Side-chain chemistry for a minibinder against a DUF488 protein

How does a small helical protein hold on to a surface made largely of charged and polar side chains? This site on a DUF488 domain-containing protein from Alphaproteobacteria is rich in arginine, and much of it lies in loops. Water already suits such groups well, so a binder has to repay them for the water it displaces.

Target sequence: MYTLGYEGASVVDFIATLKRAGVSLLLDVRQLPQSRRPGFSKRVLSEALKEVGISYRHVRQLGDPKPGRDAARRGDMAEFRLIFNAHLKSDEAQIAIQEAAIVTREETVALMCYERAPKDCHRSIVAERIRDIVSVDIVHLGVHPS

Starting binder: QRKLSDSEINRYTYSFMEEYYENVDDGVTLEQIEELVKKTFKEKGLSDEDLEKVLKSLPDEKDYMDEILKKEEEELNQ

Structure prediction before any mutation:
């Protein structure tokens, strides 16, 4: 299972990175799947991925809630992790984790969000929760400029 | 009237905010989204209390997300 952030990346390089890794399904774990970086808003990204045979799903239930995002922005990573872990205990997040685990057994999955560094992002916590269920390796990709 | 959980309130809030951002470049306003919220809650028989929770959340989430989008745009312009 892979993770990938798009901070500082072009959509062309982002998609090329996913193709090189053999990703067949991108799970978008952004709370709001919108961006001013060209190509990274949900509708446009989904269409671009479809053109290269990569499926896309927005999984808002695994997004970082506003209090967690606020904690991370002020640099309080301990509070961010506390808030996000509490969110992941909700029924809707648990269902989404189980569904993500099922597809991770069947497809080559990548999780996406904004942050370049996976340790600064909720996607690392989500990846670990999926790994606890399906016992897959986690590989944190980085986008390389072409 | 059916009472919504906090999770359901958040789901409505973010669904309407996604609708806003998908259409804002085409001239959709937050006021138009607020009218859509009111119409939706009336059609579903949802309470005025829960309606007010969603309506109150929309401007705060918009201000937050607009700040993020502005920072992304500034990065692109350097």
């Amino acid at each position: 299972m892979y993770t990938l952030g798009y901070e500082g990346a072009s959509v062309v390089d982002f998609i090329a990175t996913l193709k090189r890794a053999g990703v067949s399904l991108l799970l978008d774990v952004r709370q709001l799947p919108q961006s001013r970086r060209p190509g990274f808003s949900k509708r446009v990204l989904s269409e671009a991925l479809k053109e290269v045979g990569i499926s896309y799903r927005h999984v808002r239930q695994l997004g970082d809630p506003k209090p967690g995002r606020d904690a991370a922005r002020r640099g309080d990573m301990a509070e961010f992790r506390l808030i996000f872990n509490a969110h992941l205990k909700s029924d809707e997040a648990q269902i989404a984790i189980q569904e993500a685990a099922i597809v991770t057994r069947e497809e080559t999955v990548a999780l996406m969000c904004y942050e370049r560094a996976p340790k600064d992002c909720h996607r690392s916590i989500v990846a670990e929760r999926i790994r606890d269920i399906v016992s897959v390796d986690i590989v944190h990709l980085g986008v390389h400029p072409s | 009237q059916r009472k919504l959980s906090d999770s359901e309130i958040n789901r409505y809030t973010y669904s309407f905010m996604e609708e806003y951002y998908e259409n804002v470049d085409d001239g959709v306003t937050l006021e138009q989204i607020e009218e859509l919220v009111k119409k939706t809650f009336k059609e579903k028989g949802l309470s005025d209390e829960d309606l007010e929770k969603v309506l109150k959340s929309l401007p705060d989430e918009k201000d937050y997300m607009d700040e993020i989008l502005k920072k992304e745009e500034e990065e692109l312009n350097q």

All structures and effects here are computed, not measured, with each effect drawn from a comparison of predicted interfaces. Every mutant is built from the current lead, initially the starting binder, and judged against it.

1. What does Glu18→Arg + Glu61→Leu, in the binder's first and third helices, do? Result: Computed binding goes down sharply. In the lead, Glu18 forms salt bridges with target Lys42 and Arg60, and Glu61 with target Arg69. The mutant cannot be placed reliably, plausibly because it withdraws negative charge from a positive surface.

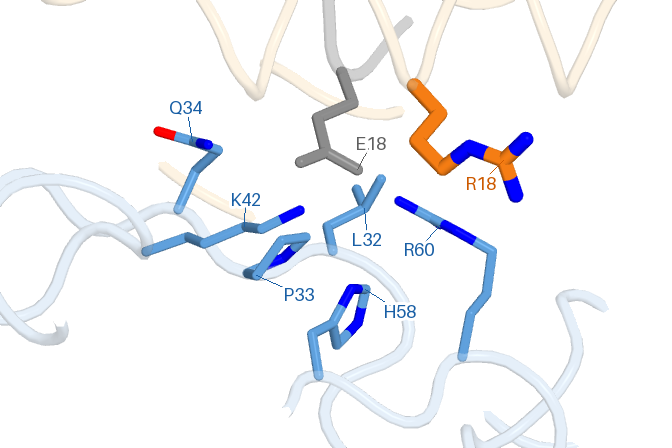
Glu18→Arg, with the old side chain in gray, the new in orange, and target residues including Pro33, Lys42 and Arg60 in blue. The close-ups each come from a single predicted structure, whose polar contacts are dashed; the discussion ignores those that don't recur across predictions.

2. How does Glu67→Tyr + Glu72→Gly in the third helix fare? Result: It is predicted to bind much more weakly. Glu67 pairs with target Arg73, while Glu72 hydrogen-bonds to target Tyr6, Ser35 and the Arg36 backbone. No dependable pose emerges for the mutant, and either loss could be responsible.

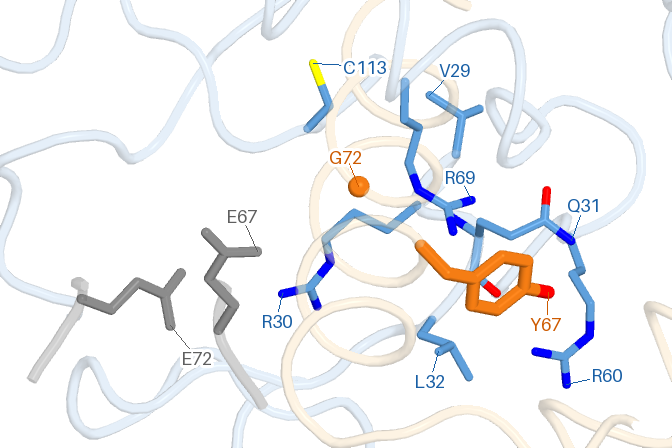
Glu67→Tyr + Glu72→Gly overlaid on the lead's pose, with target residues including Leu32, Arg60 and Arg69.

3. What follows from Tyr21→Leu + Glu22→Tyr in the first helix? Result: The predicted effect is negative. Tyr21 rests against target Gln34, which Glu22 only grazes. The mutant's placement is uncertain, so its contacts offer no explanation.

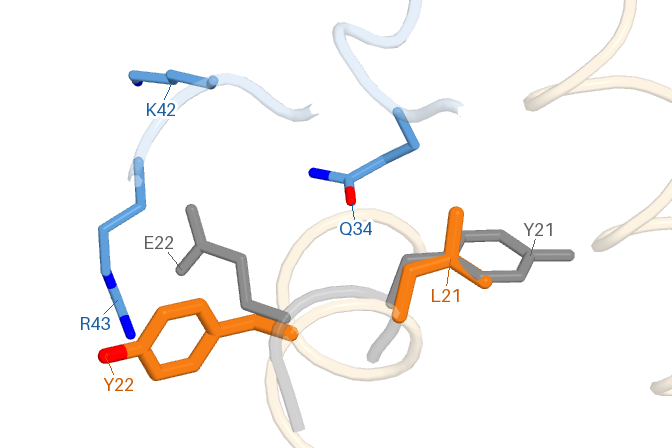
Tyr21→Leu + Glu22→Tyr overlaid on the lead's pose, with target Gln34, Lys42 and Arg43.

4. What about Arg11→Asn + Leu69→Phe, in the first and third helices? Result: The pair is predicted to improve binding, and this mutant becomes the current lead. Arg11 has no stable partner, whereas Asn11 hydrogen-bonds to target Glu92. Phe69 keeps leucine's packing against target Ser35 and Arg36 and also reaches Gln34. The broader ring may cover this loop better, but neither mutation can be credited separately.

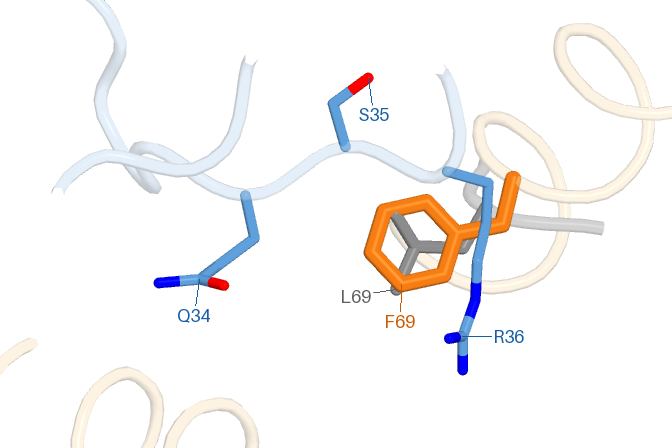
Leu69→Phe beside target Gln34, Ser35 and Arg36.

5. What happens with Met65→Tyr in the third helix? Result: Computed binding goes up markedly, and the mutation is carried forward. Methionine touches only target Leu32 in the lead, while tyrosine lies against both Leu32 and Arg69. A flat ring probably suits a spot shared by a hydrophobic side chain and an arginine. Other contacts shift too, with binder Glu18 gaining a contact with target Leu32 and binder Met17 losing its own.

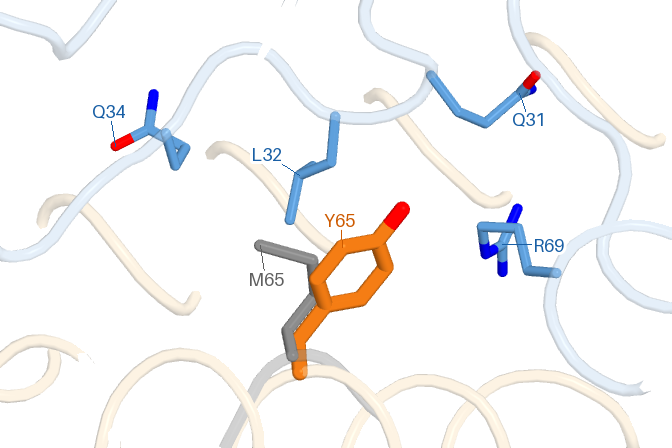
Met65→Tyr with target Gln31, Leu32, Gln34 and Arg69.

6. How does the lead respond to Ser15→Glu + Tyr64→Asp, in the first and third helices? Result: The predicted effect is strongly negative. Ser15 brushes target Arg60, and Glu15 finds no lasting partner. Tyr64 packs against target Arg69 and Arg73, whereas Asp64 touches Lys66 and forms a salt bridge with Arg69. That bridge may be a poor exchange for the ring, though Glu15 could share the blame.

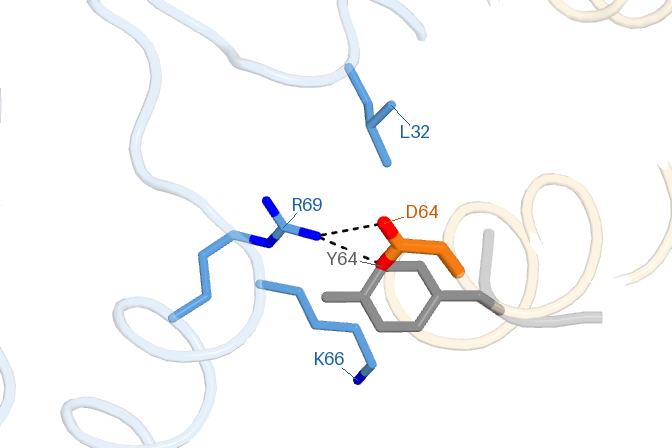
Tyr64→Asp with target Leu32, Lys66 and Arg69, the old binder overlaid on the new pose.

7. What comes of Glu72→Phe + Glu75→Ile, late in the third helix? Result: The pair is predicted to impair binding severely. Glu72 hydrogen-bonds to target Ser35 and the Arg36 backbone, and Glu75 to target Tyr114. The mutant has no trustworthy pose, but neither new side chain can make such bonds. That loss presumably outweighs any relief of repulsion between binder Glu75 and target Glu7.

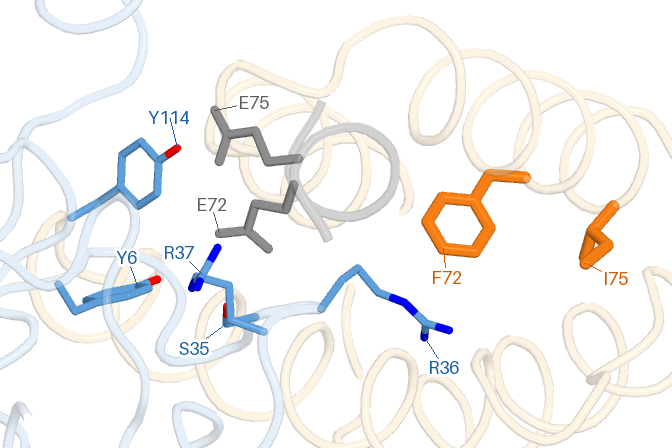
Glu72→Phe + Glu75→Ile overlaid on the lead's pose, with target residues including Ser35, Arg36 and Tyr114.

8. What does Tyr65→Leu do? Result: This mutant is predicted to bind far more weakly. Leucine keeps the contact with target Leu32 but loses Arg69, suggesting that hydrophobicity alone cannot replace the ring's reach and flat face.

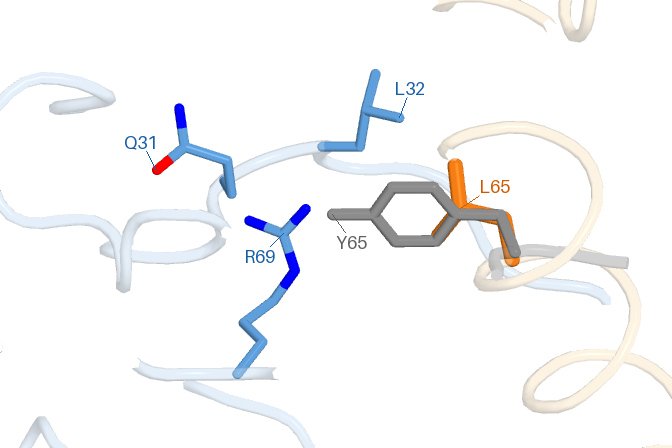
Tyr65→Leu with target Gln31, Leu32 and Arg69.

9. What is the effect of Glu18→Asp? Result: Computed binding goes down. The shorter acid keeps target Pro33 and Lys42 and gains a hydrogen bond to Gln34, but gives up Leu32 and the Arg60 salt bridge. Binder Glu61 also loses its bridge to target Arg69. Length seems to matter here as well as charge.

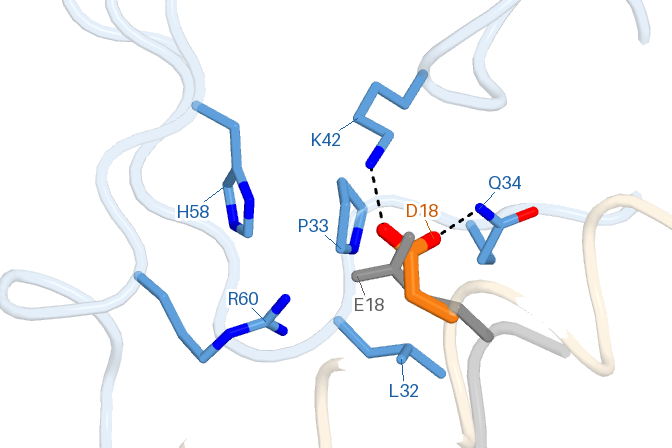
Glu18→Asp with target residues including Leu32, Gln34, Lys42 and Arg60.

10. How does Glu22→Tyr fare by itself? Result: It is predicted to impair binding greatly. Glu22 makes only glancing contact with target Gln34, and the mutant cannot be positioned with confidence. The contacts do not explain so large an effect.

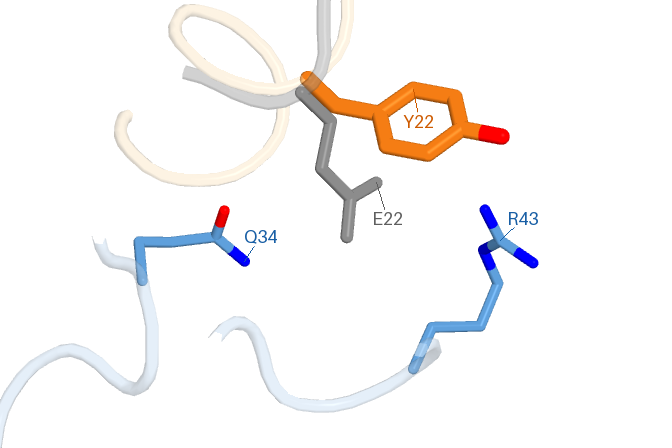
Glu22→Tyr overlaid on the lead's pose, with target Gln34 and Arg43.

11. What about Tyr14→Met + Leu76→Glu, in the first and third helices? Result: Computed binding is about the same, and the current lead stays. Met14 preserves tyrosine's packing against target Gln31 and Arg60 and adds Leu32. Glu76 trades leucine's packing against target Arg37 and Pro38 for a salt bridge with Arg37. Both positions may be tolerant, or the effects may cancel.

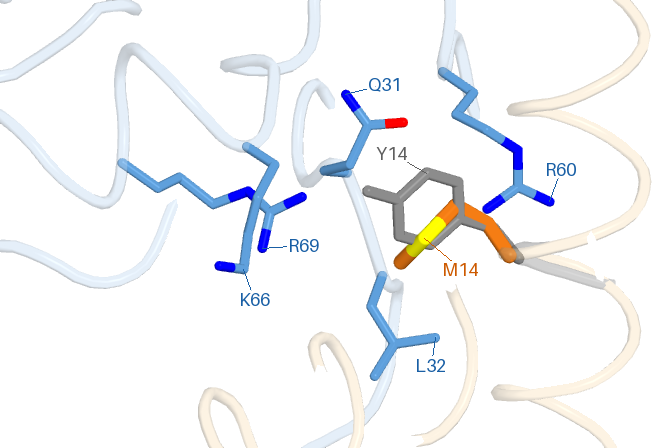
Tyr14→Met with target residues including Gln31, Leu32 and Arg60.

12. What happens with Ser57→Met in the third helix? Result: The predicted effect is roughly neutral, and the mutation is not kept. Neither side chain makes steady contact with the target, which probably explains why.

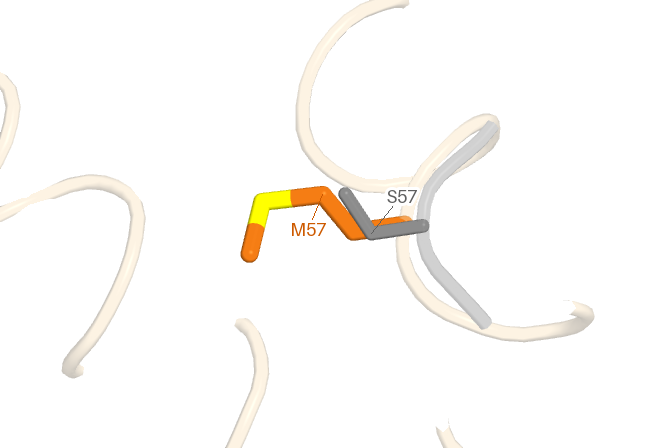
Ser57→Met, with no target residue near enough to be drawn.

13. What follows from Glu22→His + Glu72→Gln? Result: Computed binding goes down steeply. Where Glu22 hardly meets the target, His22 engages its Gln31, Pro33, Lys42 and Arg60. Gln72 still leans on target Tyr114 but loses the hydrogen bonds to Ser35 and the Arg36 backbone, and binder Tyr65 parts from target Arg69. Either mutation could be at fault, and added contacts evidently do not guarantee a better prediction.

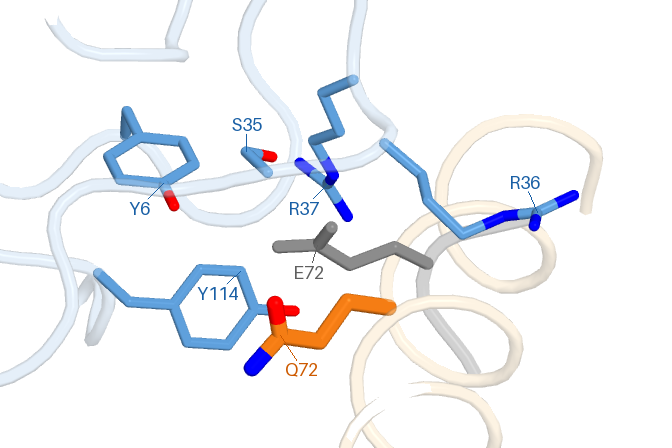
Glu72→Gln with target residues including Ser35, Arg36 and Tyr114.

14. How does Ile68→Phe in the third helix fare? Result: The mutant is predicted to bind more tightly and becomes the current lead. Isoleucine has no consistent partner, while phenylalanine reaches target Tyr114. Binder Tyr64 and Glu67 also add contacts with target Arg73, and binder Glu72 regains a hydrogen bond to target Tyr6. Packing ring against ring may help seat this stretch of helix.

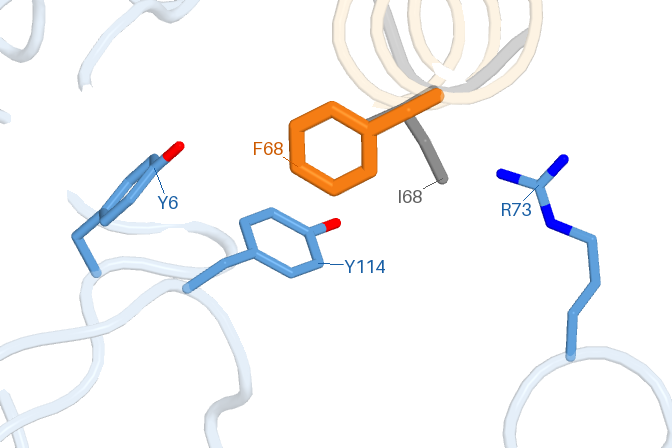
Ile68→Phe with target Tyr6, Arg73 and Tyr114.

15. What is the effect of Tyr65→Arg? Result: Much weaker binding is predicted. Arginine still touches target Leu32, but in place of the ring's packing against target Arg69 it brings a like charge. Repulsion and lost packing are both likely causes.

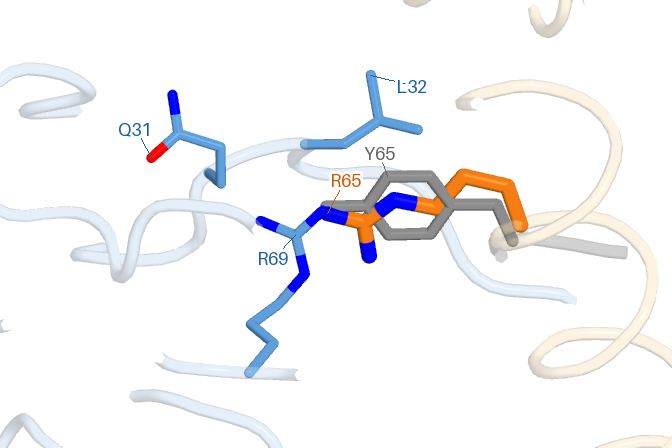
Tyr65→Arg with target Gln31, Leu32 and Arg69.

16. What comes of Tyr21→Asp + Phe68→Asp? Result: The predicted effect is large and negative. The lead's rings rest on target Leu32 and Tyr114, respectively. The mutant takes a different pose, with Asp21 meeting target Pro33, Gln34 and Arg60, and Asp68 near the like charge of target Glu7. Lost packing and repulsion may both contribute, though the changed pose clouds the comparison.

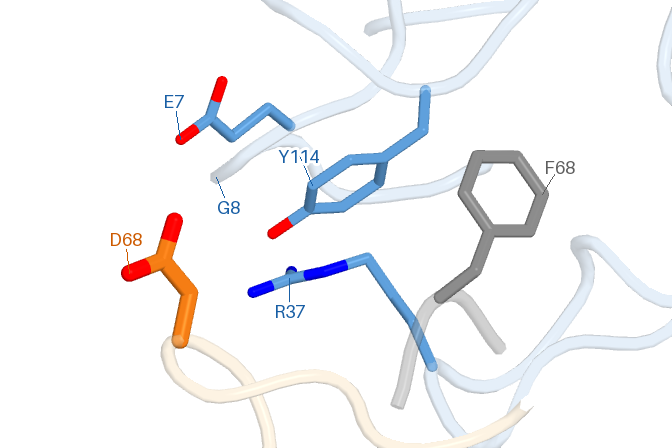
Phe68→Asp with target Glu7, Gly8, Arg37 and Tyr114, the old binder overlaid on the new pose.

The best design overall is mutant 14, which carries Arg11→Asn + Met65→Tyr + Ile68→Phe + Leu69→Phe. Its interface is modelled with confidence, and it is predicted to bind far more tightly than the starting binder.

Final sequence: QRKLSDSEINNYTYSFMEEYYENVDDGVTLEQIEELVKKTFKEKGLSDEDLEKVLKSLPDEKDYYDEFFKKEEEELNQ

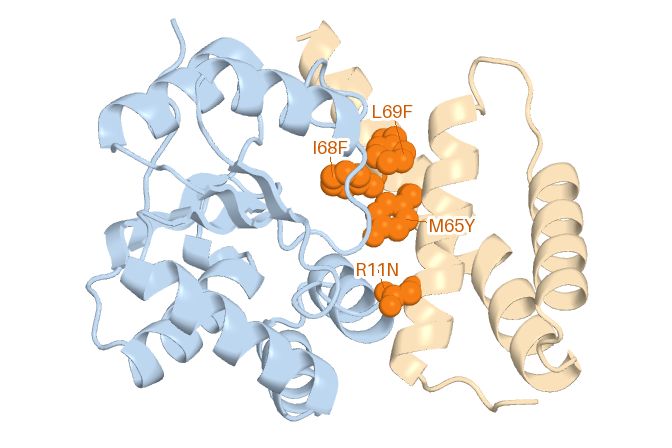
The whole final complex, with the target in pale blue, the binder in pale orange and side chains that differ from the start as orange spheres.

What does this target want from a binder? The predictions favor aromatic rings along the third helix. The clearest cases are binder Tyr65 against target Leu32 and Arg69, and binder Phe68 against target Tyr114. Binder Tyr64 on target Arg69 and Arg73, and binder Phe69 on the target loop from Leu32 to Arg36, fit the pattern, though their evidence comes from paired mutations.

Around these rings, the predictions favor glutamates. Binder Glu18 spans target Lys42 and Arg60. With less certainty, binder Glu61 and Glu67 contribute salt bridges to target Arg69 and Arg73, and binder Glu72 hydrogen bonds to target Tyr6, Ser35 and Arg36. Binder position 57, and perhaps 14 and 76, leave room for variation. The predictions argue against shortening the binder's acid at 18, putting tyrosine at 22, using leucine or arginine at 65, or trading interface rings for aspartate simply because the site is positively charged.